The target was a DUF5678 domain-containing protein from a Planctomycetota bacterium.

Target sequence: MISAEFRANRQNFPEAELEKYRGHWVAFRADGRSIIAHAATIEDLQQRLAEQSHKPDEVVVERVLDEDSCLGAEEL

Starting nanobody, numbered sequentially along the chain: QVKLEESGGGLVQAGGSLRLSCAASGSISNNTIMGWFRQAPGKEREFVADINSYTGYTYYADSVKGRFTIYRDNYKNTVYLQMNSLKPEDTAVYYCNAYVTTTGEEYWGQGTQVTVSS

The predicted pose of the binder on its target:
């Protein structure tokens, strides 16, 4: 389900927003424009998505790496 | 870097089944989506199915829903496409694809021919 729209929006997604979720799992909208949920573990994220009535095909999940350098703090 | 090797293509009668395999060599991260595209002669390459290699979430093109199943092995290095109820319209070269969501890196296999005869 990785659309061209998701690919473009994800690659342009602000690093400062991703920094908020460092070491967590996030769920992007299928179009990649926003993060709609997050959790410390994939199991918790899947539960939150179900509680919000989001189907697996409506989101793209990703673990935000905790070893990445955060450049967004200076750019905020 | 990742290298993808497809196998399992061939000739099959309409209504038959095939299983494609795509083995990834090299490091596969949690943020890798693996899947299949196909291209028939004279047509644009089209999406078939993908799977998140870590979570197991799957997606299918409408044209294959209910007939094709994508799944992965326990080591998450190999992705399979089980193709059932094959139709002549499924005839194409099937390409394995890997997409790393965090970096935007994309890898393609060499393709494997699937031919469905009536």
């Amino acid at each position: 389900m990785i659309s061209a729209e998701f690919r473009a929006n994800r690659q342009n997604f602000p690093e400062a927003e991703l920094e908020k979720y460092r070491g967590h799992w996030v769920a992007f909208r299928a179009d990649g424009r926003s993060i709609i949920a997050h959790a410390a573990t994939i199991e918790d994220l899947q539960q939150r998505l179900a509680e919000q009535s989001h189907k697996p095909d409506e989101v793209v999940v990703e673990r935000v790496l905790d070893e990445d350098s955060c450049l967004g703090a200076e750019e905020l | 870097q990742v290298k993808l090797e497809e196998s399992g293509g061939g000739l099959v009668q309409a209504g038959g089944s095939l299983r494609l395999s795509c083995a990834a060599s090299g490091s596969i991260s949690n943020n890798t989506i693996m899947g299949w595209f196909r291209q028939a002669p004279g047509k644009e390459r089209e999406f078939v199915a993908d799977i998140n290699s870590y979570t197991g979430y799957t997606y299918y093109a409408d044209s294959v829903k209910g007939r094709f199943t994508i799944y992965r092995d326990n080591y998450k290095n190999t992705v399979y496409l089980q193709m059932n109820s094959l139709k002549p319209e499924d005839t194409a070269v099937y390409y394995c694809n890997a997409y790393v969501t965090t970096t935007g890196e994309e890898y393609w296999g060499q393709g494997t021919q699937v031919t469905v005869s009536s």

Binding was never measured, and all structures and outcomes here came from computational prediction.

## Trial 1: I33Y

Predicted affinity after I33Y stood far above that of the starting design, and the change was kept. In CDR1, isoleucine had packed against target I2. Tyrosine held that contact, reached target V60 and hydrogen-bonded to the backbone of target V61. Its ring and hydroxyl probably suited a strand offering both nonpolar side chains and an available backbone.

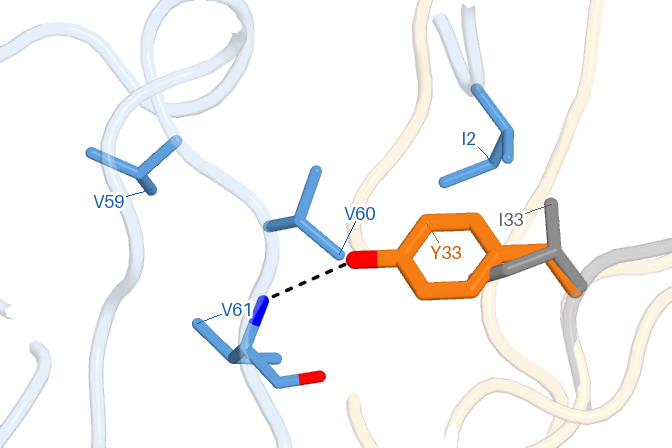
I33Y beside target I2, V59, V60 and V61, with the old side chain gray, the new one orange and target residues blue. These views use one predicted model apiece and draw its polar contacts as dashes; a bond that most other predictions lack is treated as absent in the text.

## Trial 2: Y54F

With Y54F in place, the binder matched the best design so far in predicted binding, so tyrosine stayed. This CDR2 residue had rested against target W25 and I42, whereas phenylalanine touched only W25. The hydroxyl appeared dispensable.

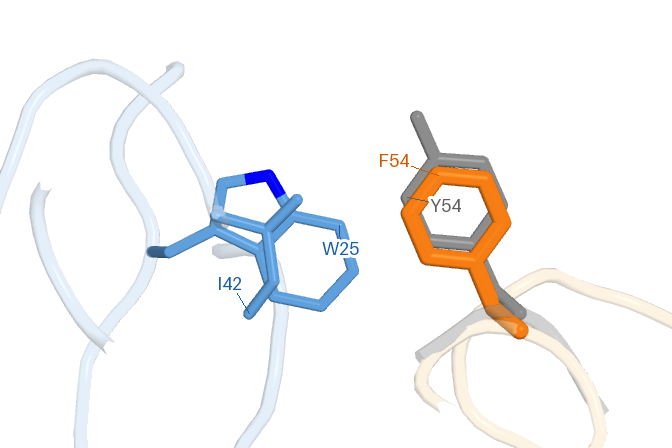
Y54F with target W25 and I42.

## Trial 3: S27T

Modelled engagement of the target by the S27T variant was essentially unchanged, and the change was not kept. Neither serine nor threonine at this CDR1 position touched the target consistently.

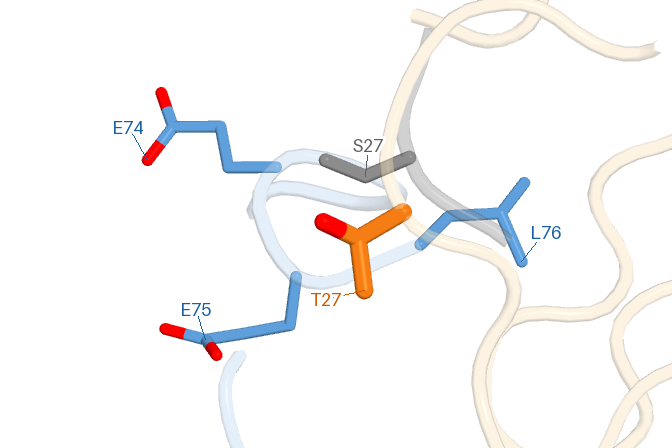
S27T with target E74, E75 and L76.

## Trial 4: Y33N

Y33N produced much weaker predicted binding and was discarded. Tyrosine had spanned target I2, V60 and the V61 backbone, but the asparagine variant could not be placed reliably. A short polar side chain probably lacked the reach and nonpolar surface needed there.

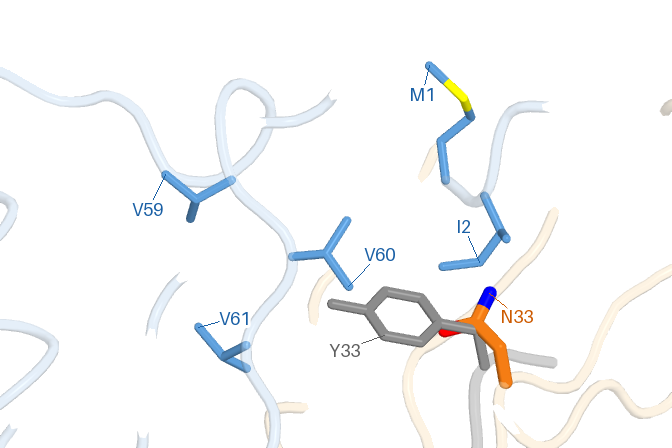
Y33N with target M1, I2, V59, V60 and V61.

## Trial 5: N52Q

Computed affinity after N52Q stood far above that of the best design so far, and the change joined I33Y. Asparagine in CDR2 had only grazed target V61, whereas glutamine packed against it. The extra methylene plausibly closed a gap while keeping a neutral amide.

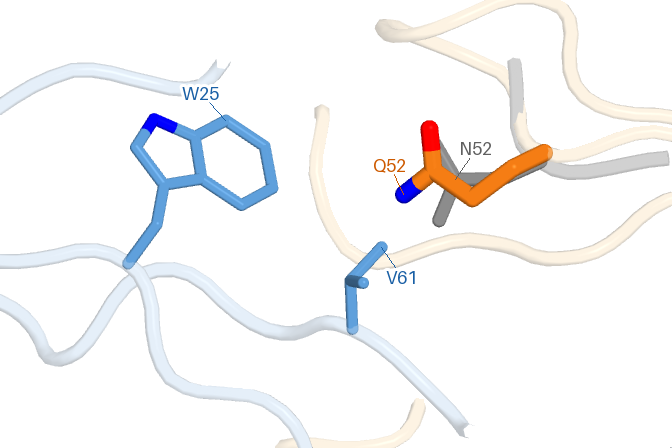
N52Q with target W25 and V61.

## Trial 6: Y33D

With Y33D in place, the binder fell far short of the best design so far in predicted binding. No dependable binding arrangement emerged. Aspartate removed the ring and would have put a charge near the nonpolar target residues I2 and V60, although neutral asparagine had also fared badly.

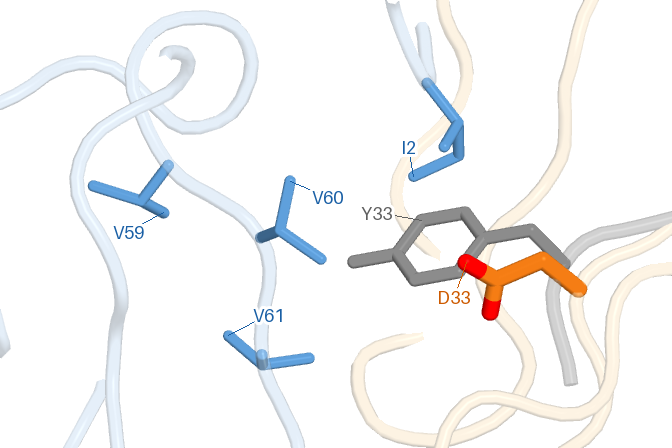
Y33D, laid onto the earlier design's pose, with target I2, V59, V60 and V61.

## Trial 7: Y33S

Modelled engagement by the Y33S variant waned sharply. Serine still touched target I2 but lost V60 and the V61 hydrogen bond. Binder Q52 switched from packing on target V61 to hydrogen-bonding with the V59 and V61 backbones, and binder T55 moved against V61. Binder Y99 lost target F6, and binder T101 lost its backbone hydrogen bond with target R10. The new contacts apparently could not replace the tyrosine.

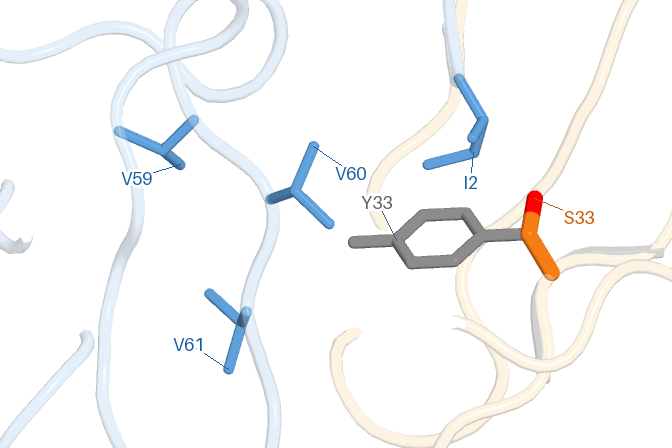
Y33S with target I2, V59, V60 and V61.

## Trial 8: Y33W

Y33W gave much weaker predicted binding. Tryptophan preserved the packing on target I2 and V60, but not the hydrogen bond to V61. Binder D50 also lost its bond to the target M1 backbone, and binder Y57 left target P56. Aromatic bulk alone seemed insufficient, and the larger ring may have disturbed the neighbouring fit.

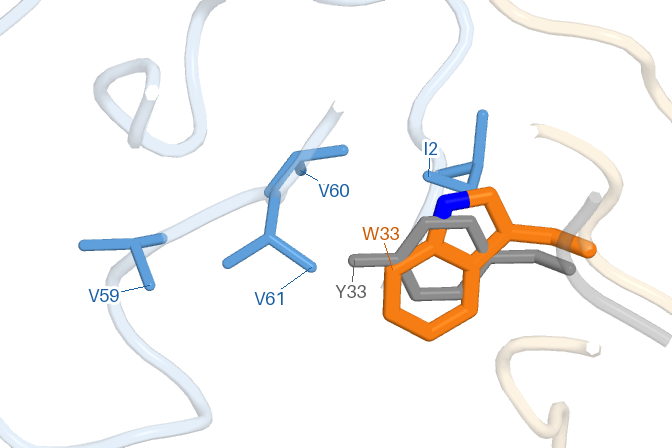
Y33W with target I2, V59, V60 and V61.

## Trial 9: T101G

Predicted affinity after T101G stood far below that of the best design so far. This CDR3 threonine had hydrogen-bonded to target E62 and, through its backbone, to target R10. Glycine merely brushed both. Binder T102 shifted from target E62 to L65, while binder N30 and E106 gained packing on target W25 and R7, respectively. Losing the hydroxyl and loosening the loop probably outweighed those gains.

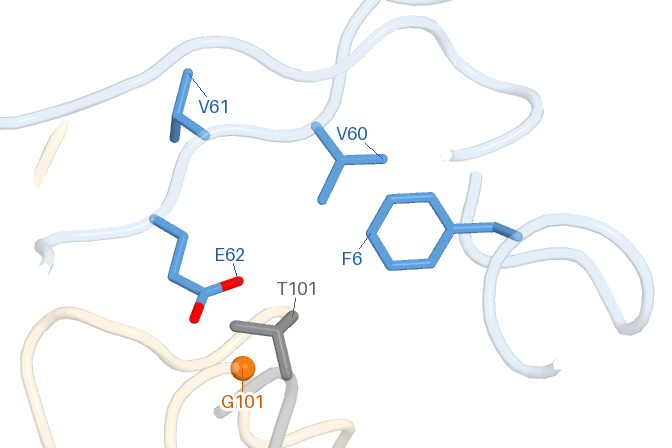
T101G with target F6, V60, V61 and E62.

## Trial 10: Y99F

With Y99F in place, the binder was predicted to underperform the best design so far. Both rings at this CDR3 position packed against target I2, F6 and R7, so the contacts did not explain the decline. The hydroxyl had bonded to target Q11 in the starting design, but that bond was not seen in the best design so far.

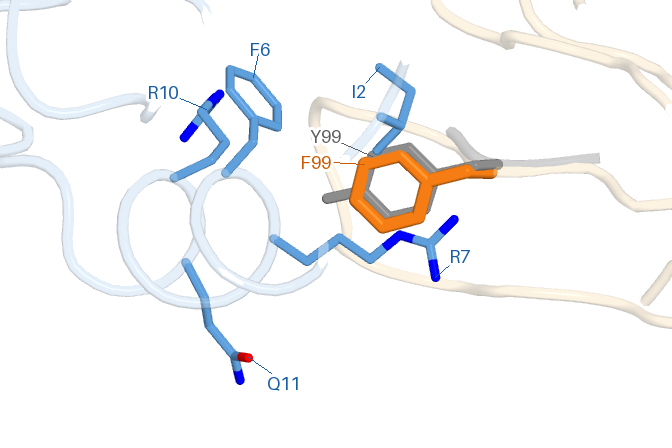
Y99F with target I2, F6, R7, R10 and Q11.

## Trial 11: Y57R

Modelled engagement by the Y57R variant waned. The CDR2 tyrosine had packed against target Q46 and P56 and hydrogen-bonded to Q46. Arginine gave these up and lay against target V61, a nonpolar neighbour that may have suited its charge poorly.

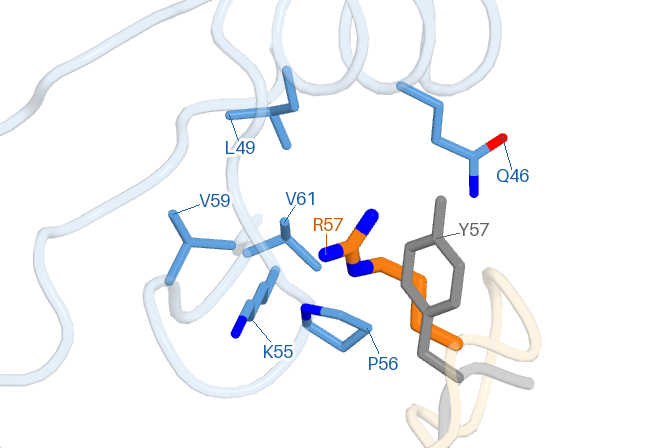
Y57R with target Q46, L49, K55, P56, V59 and V61.

## Trial 12: Y54F

Y54F, now tested alongside Q52, left predicted binding about the same and was again not kept. Tyrosine touched target W25 in this background, and phenylalanine touched both W25 and I42. Binder T101 lost its backbone hydrogen bond with target R10, with no evident net cost.

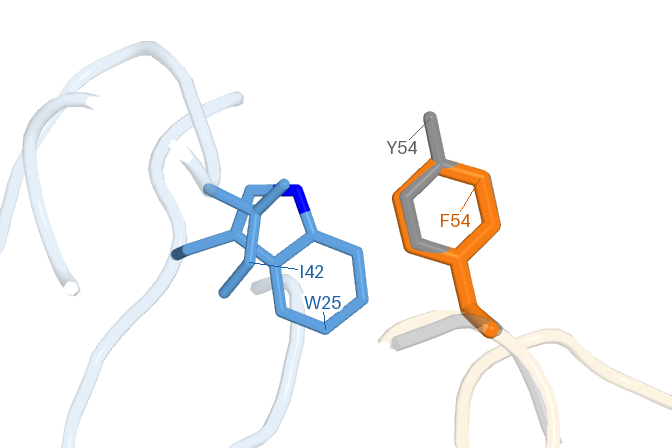
Y54F with target W25 and I42.

## Trial 13: Y54M

Computed affinity after Y54M stood below that of the best design so far. Methionine still contacted target W25, and the bond between binder T101 and target R10 disappeared. Phenylalanine had lost that bond without a penalty, so a likelier explanation was that a flat ring fitted against W25 better than a flexible chain.

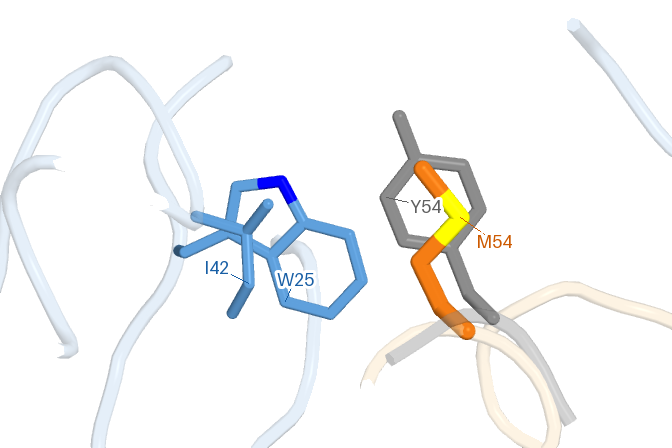
Y54M with target W25 and I42.

## Trial 14: T103G

With T103G in place, the binder roughly matched the best design so far in predicted binding, and threonine was retained. Either residue only skimmed target Q11, suggesting that this CDR3 side chain contributed little.

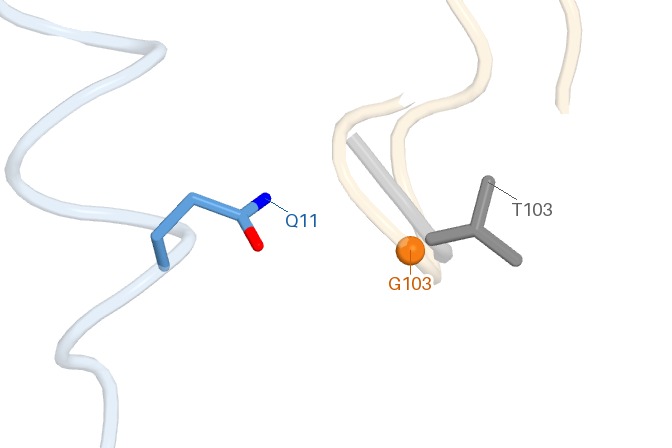
T103G with target Q11.

## Trial 15: Y57L

Modelled engagement by the Y57L variant held about steady, and the change was not adopted. Like arginine, leucine traded tyrosine's contacts with target Q46 and P56 for packing on V61. The hydrogen bond to Q46 therefore seemed replaceable, perhaps because a nonpolar side chain against V61 could compensate where a charged one could not.

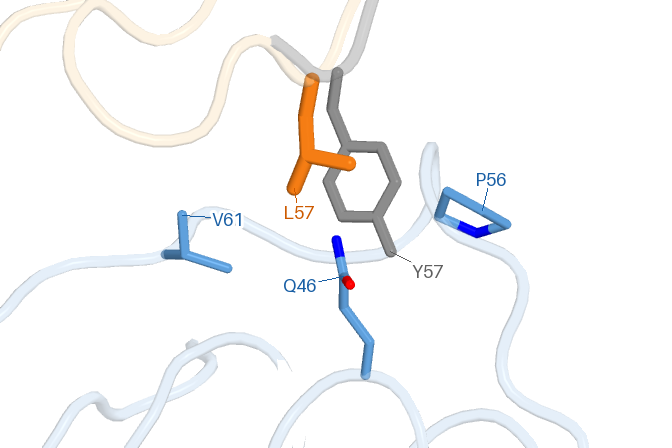
Y57L with target Q46, P56 and V61.

## Trial 16: N31K

N31K produced much weaker predicted binding. The CDR1 asparagine had packed against target E62 and hydrogen-bonded to the backbone of target R63. With lysine, the placement of the binder became uncertain. Although E62 offered an opposite charge, the long side chain probably could not reproduce the compact amide's fit to the strand.

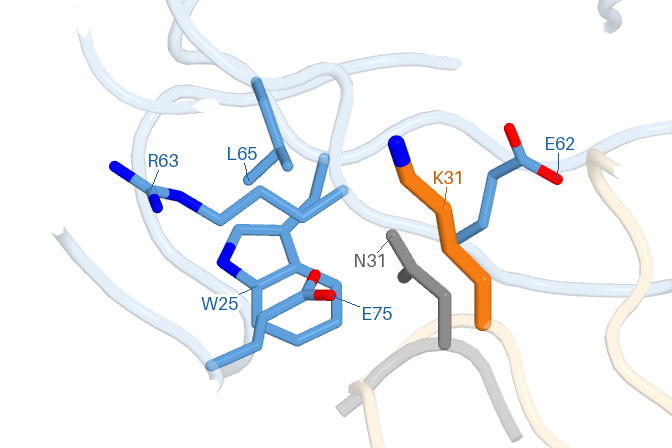
N31K with target W25, E62, R63, L65 and E75.

## Trial 17: Q52E

Predicted affinity after Q52E stood far below that of the best design so far. Glutamate packed on target V61 as glutamine had, so the contacts alone did not account for the drop. The two are similar in size, which pointed to the cost of partly burying a negative charge.

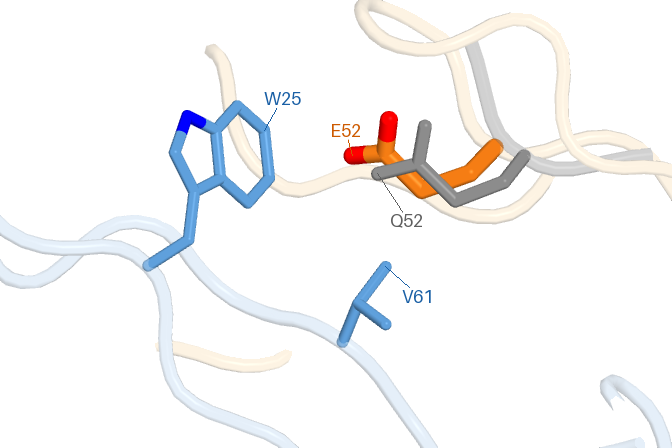
Q52E with target W25 and V61.

## Trial 18: Y33M

With Y33M in place, the binder was predicted to underperform the best design so far by a wide margin. Methionine kept target I2 but lost V60 and the V61 hydrogen bond. Binder Q52 bonded to the V61 backbone instead, and binder T55 packed on V61. Binder D50 lost its bond to target M1, binder Y99 left target F6, and binder T101 lost its bond to target R10. Of the residues tried at this position, only tyrosine had combined packing with a backbone hydrogen bond.

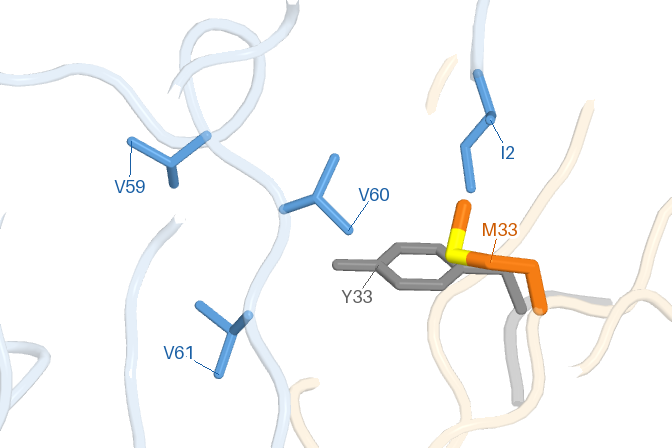
Y33M with target I2, V59, V60 and V61.

## Trial 19: T102I

Modelled engagement by the T102I variant waned. Isoleucine kept this CDR3 position's contact with target E62 and added L65, while binder T101 lost its backbone bond with target R10. The cause was unclear, though a purely nonpolar side chain may have been a poorer neighbour for the charged E62.

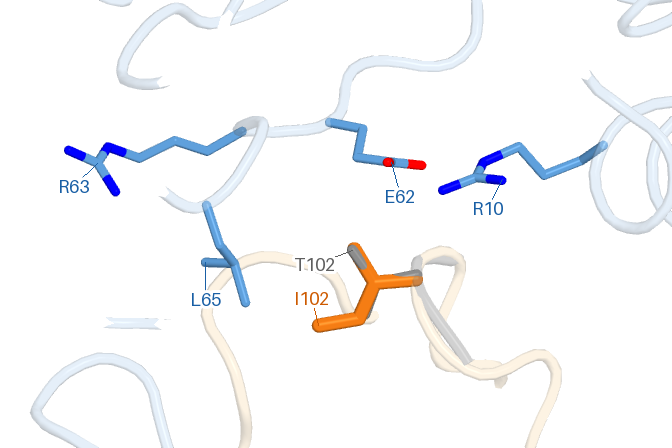
T102I with target R10, E62, R63 and L65.

## Final design and what the predictions favored

The best design overall carried I33Y+N52Q. It was predicted to bind far better than the starting nanobody, with a confidently modelled interface.

Final sequence: QVKLEESGGGLVQAGGSLRLSCAASGSISNNTYMGWFRQAPGKEREFVADIQSYTGYTYYADSVKGRFTIYRDNYKNTVYLQMNSLKPEDTAVYYCNAYVTTTGEEYWGQGTQVTVSS

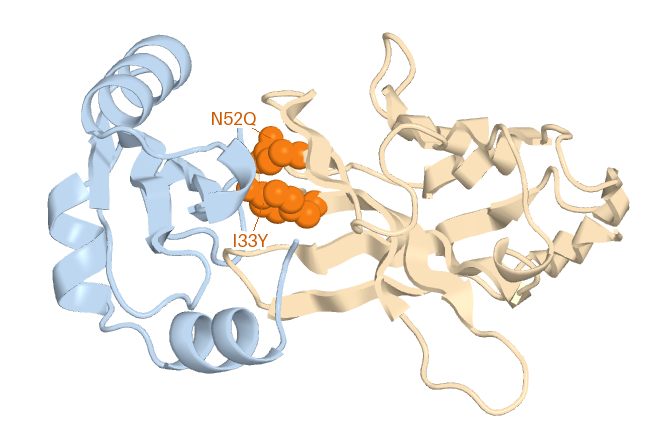
The final complex, with the target pale blue, the binder pale orange and the side chains that differ from the start as orange spheres.

The predictions favored a close, neutral fit along the target strand from V60 to R63. Binder position 33 needed tyrosine, which covered target I2 and V60 and bonded to the V61 backbone. Position 52 did best with glutamine, long enough to pack on V61 and uncharged. Binder N31 and T101 supplied compact hydrogen-bonding groups for the target R63 backbone and E62.

Around that core, the models preferred tyrosine at binder position 99 against target I2, F6 and R7, an aromatic ring at 54 against target W25, and threonine at 102 beside target E62. Position 57 accepted tyrosine or leucine, and the changes at 27 and 103 made little difference. Binder F47, D50 and Y59 at target M1, binder T55 at target I42, and the salt bridge from binder E106 to target R7 also belonged to the final interface but were never varied.

The predictions argued against replacing binder Y33, introducing the charges tried at 31, 33, 52 and 57, or removing the side chain at 101. Extra contacts were no guarantee of better predicted binding when they came at the expense of the fit along the target strand.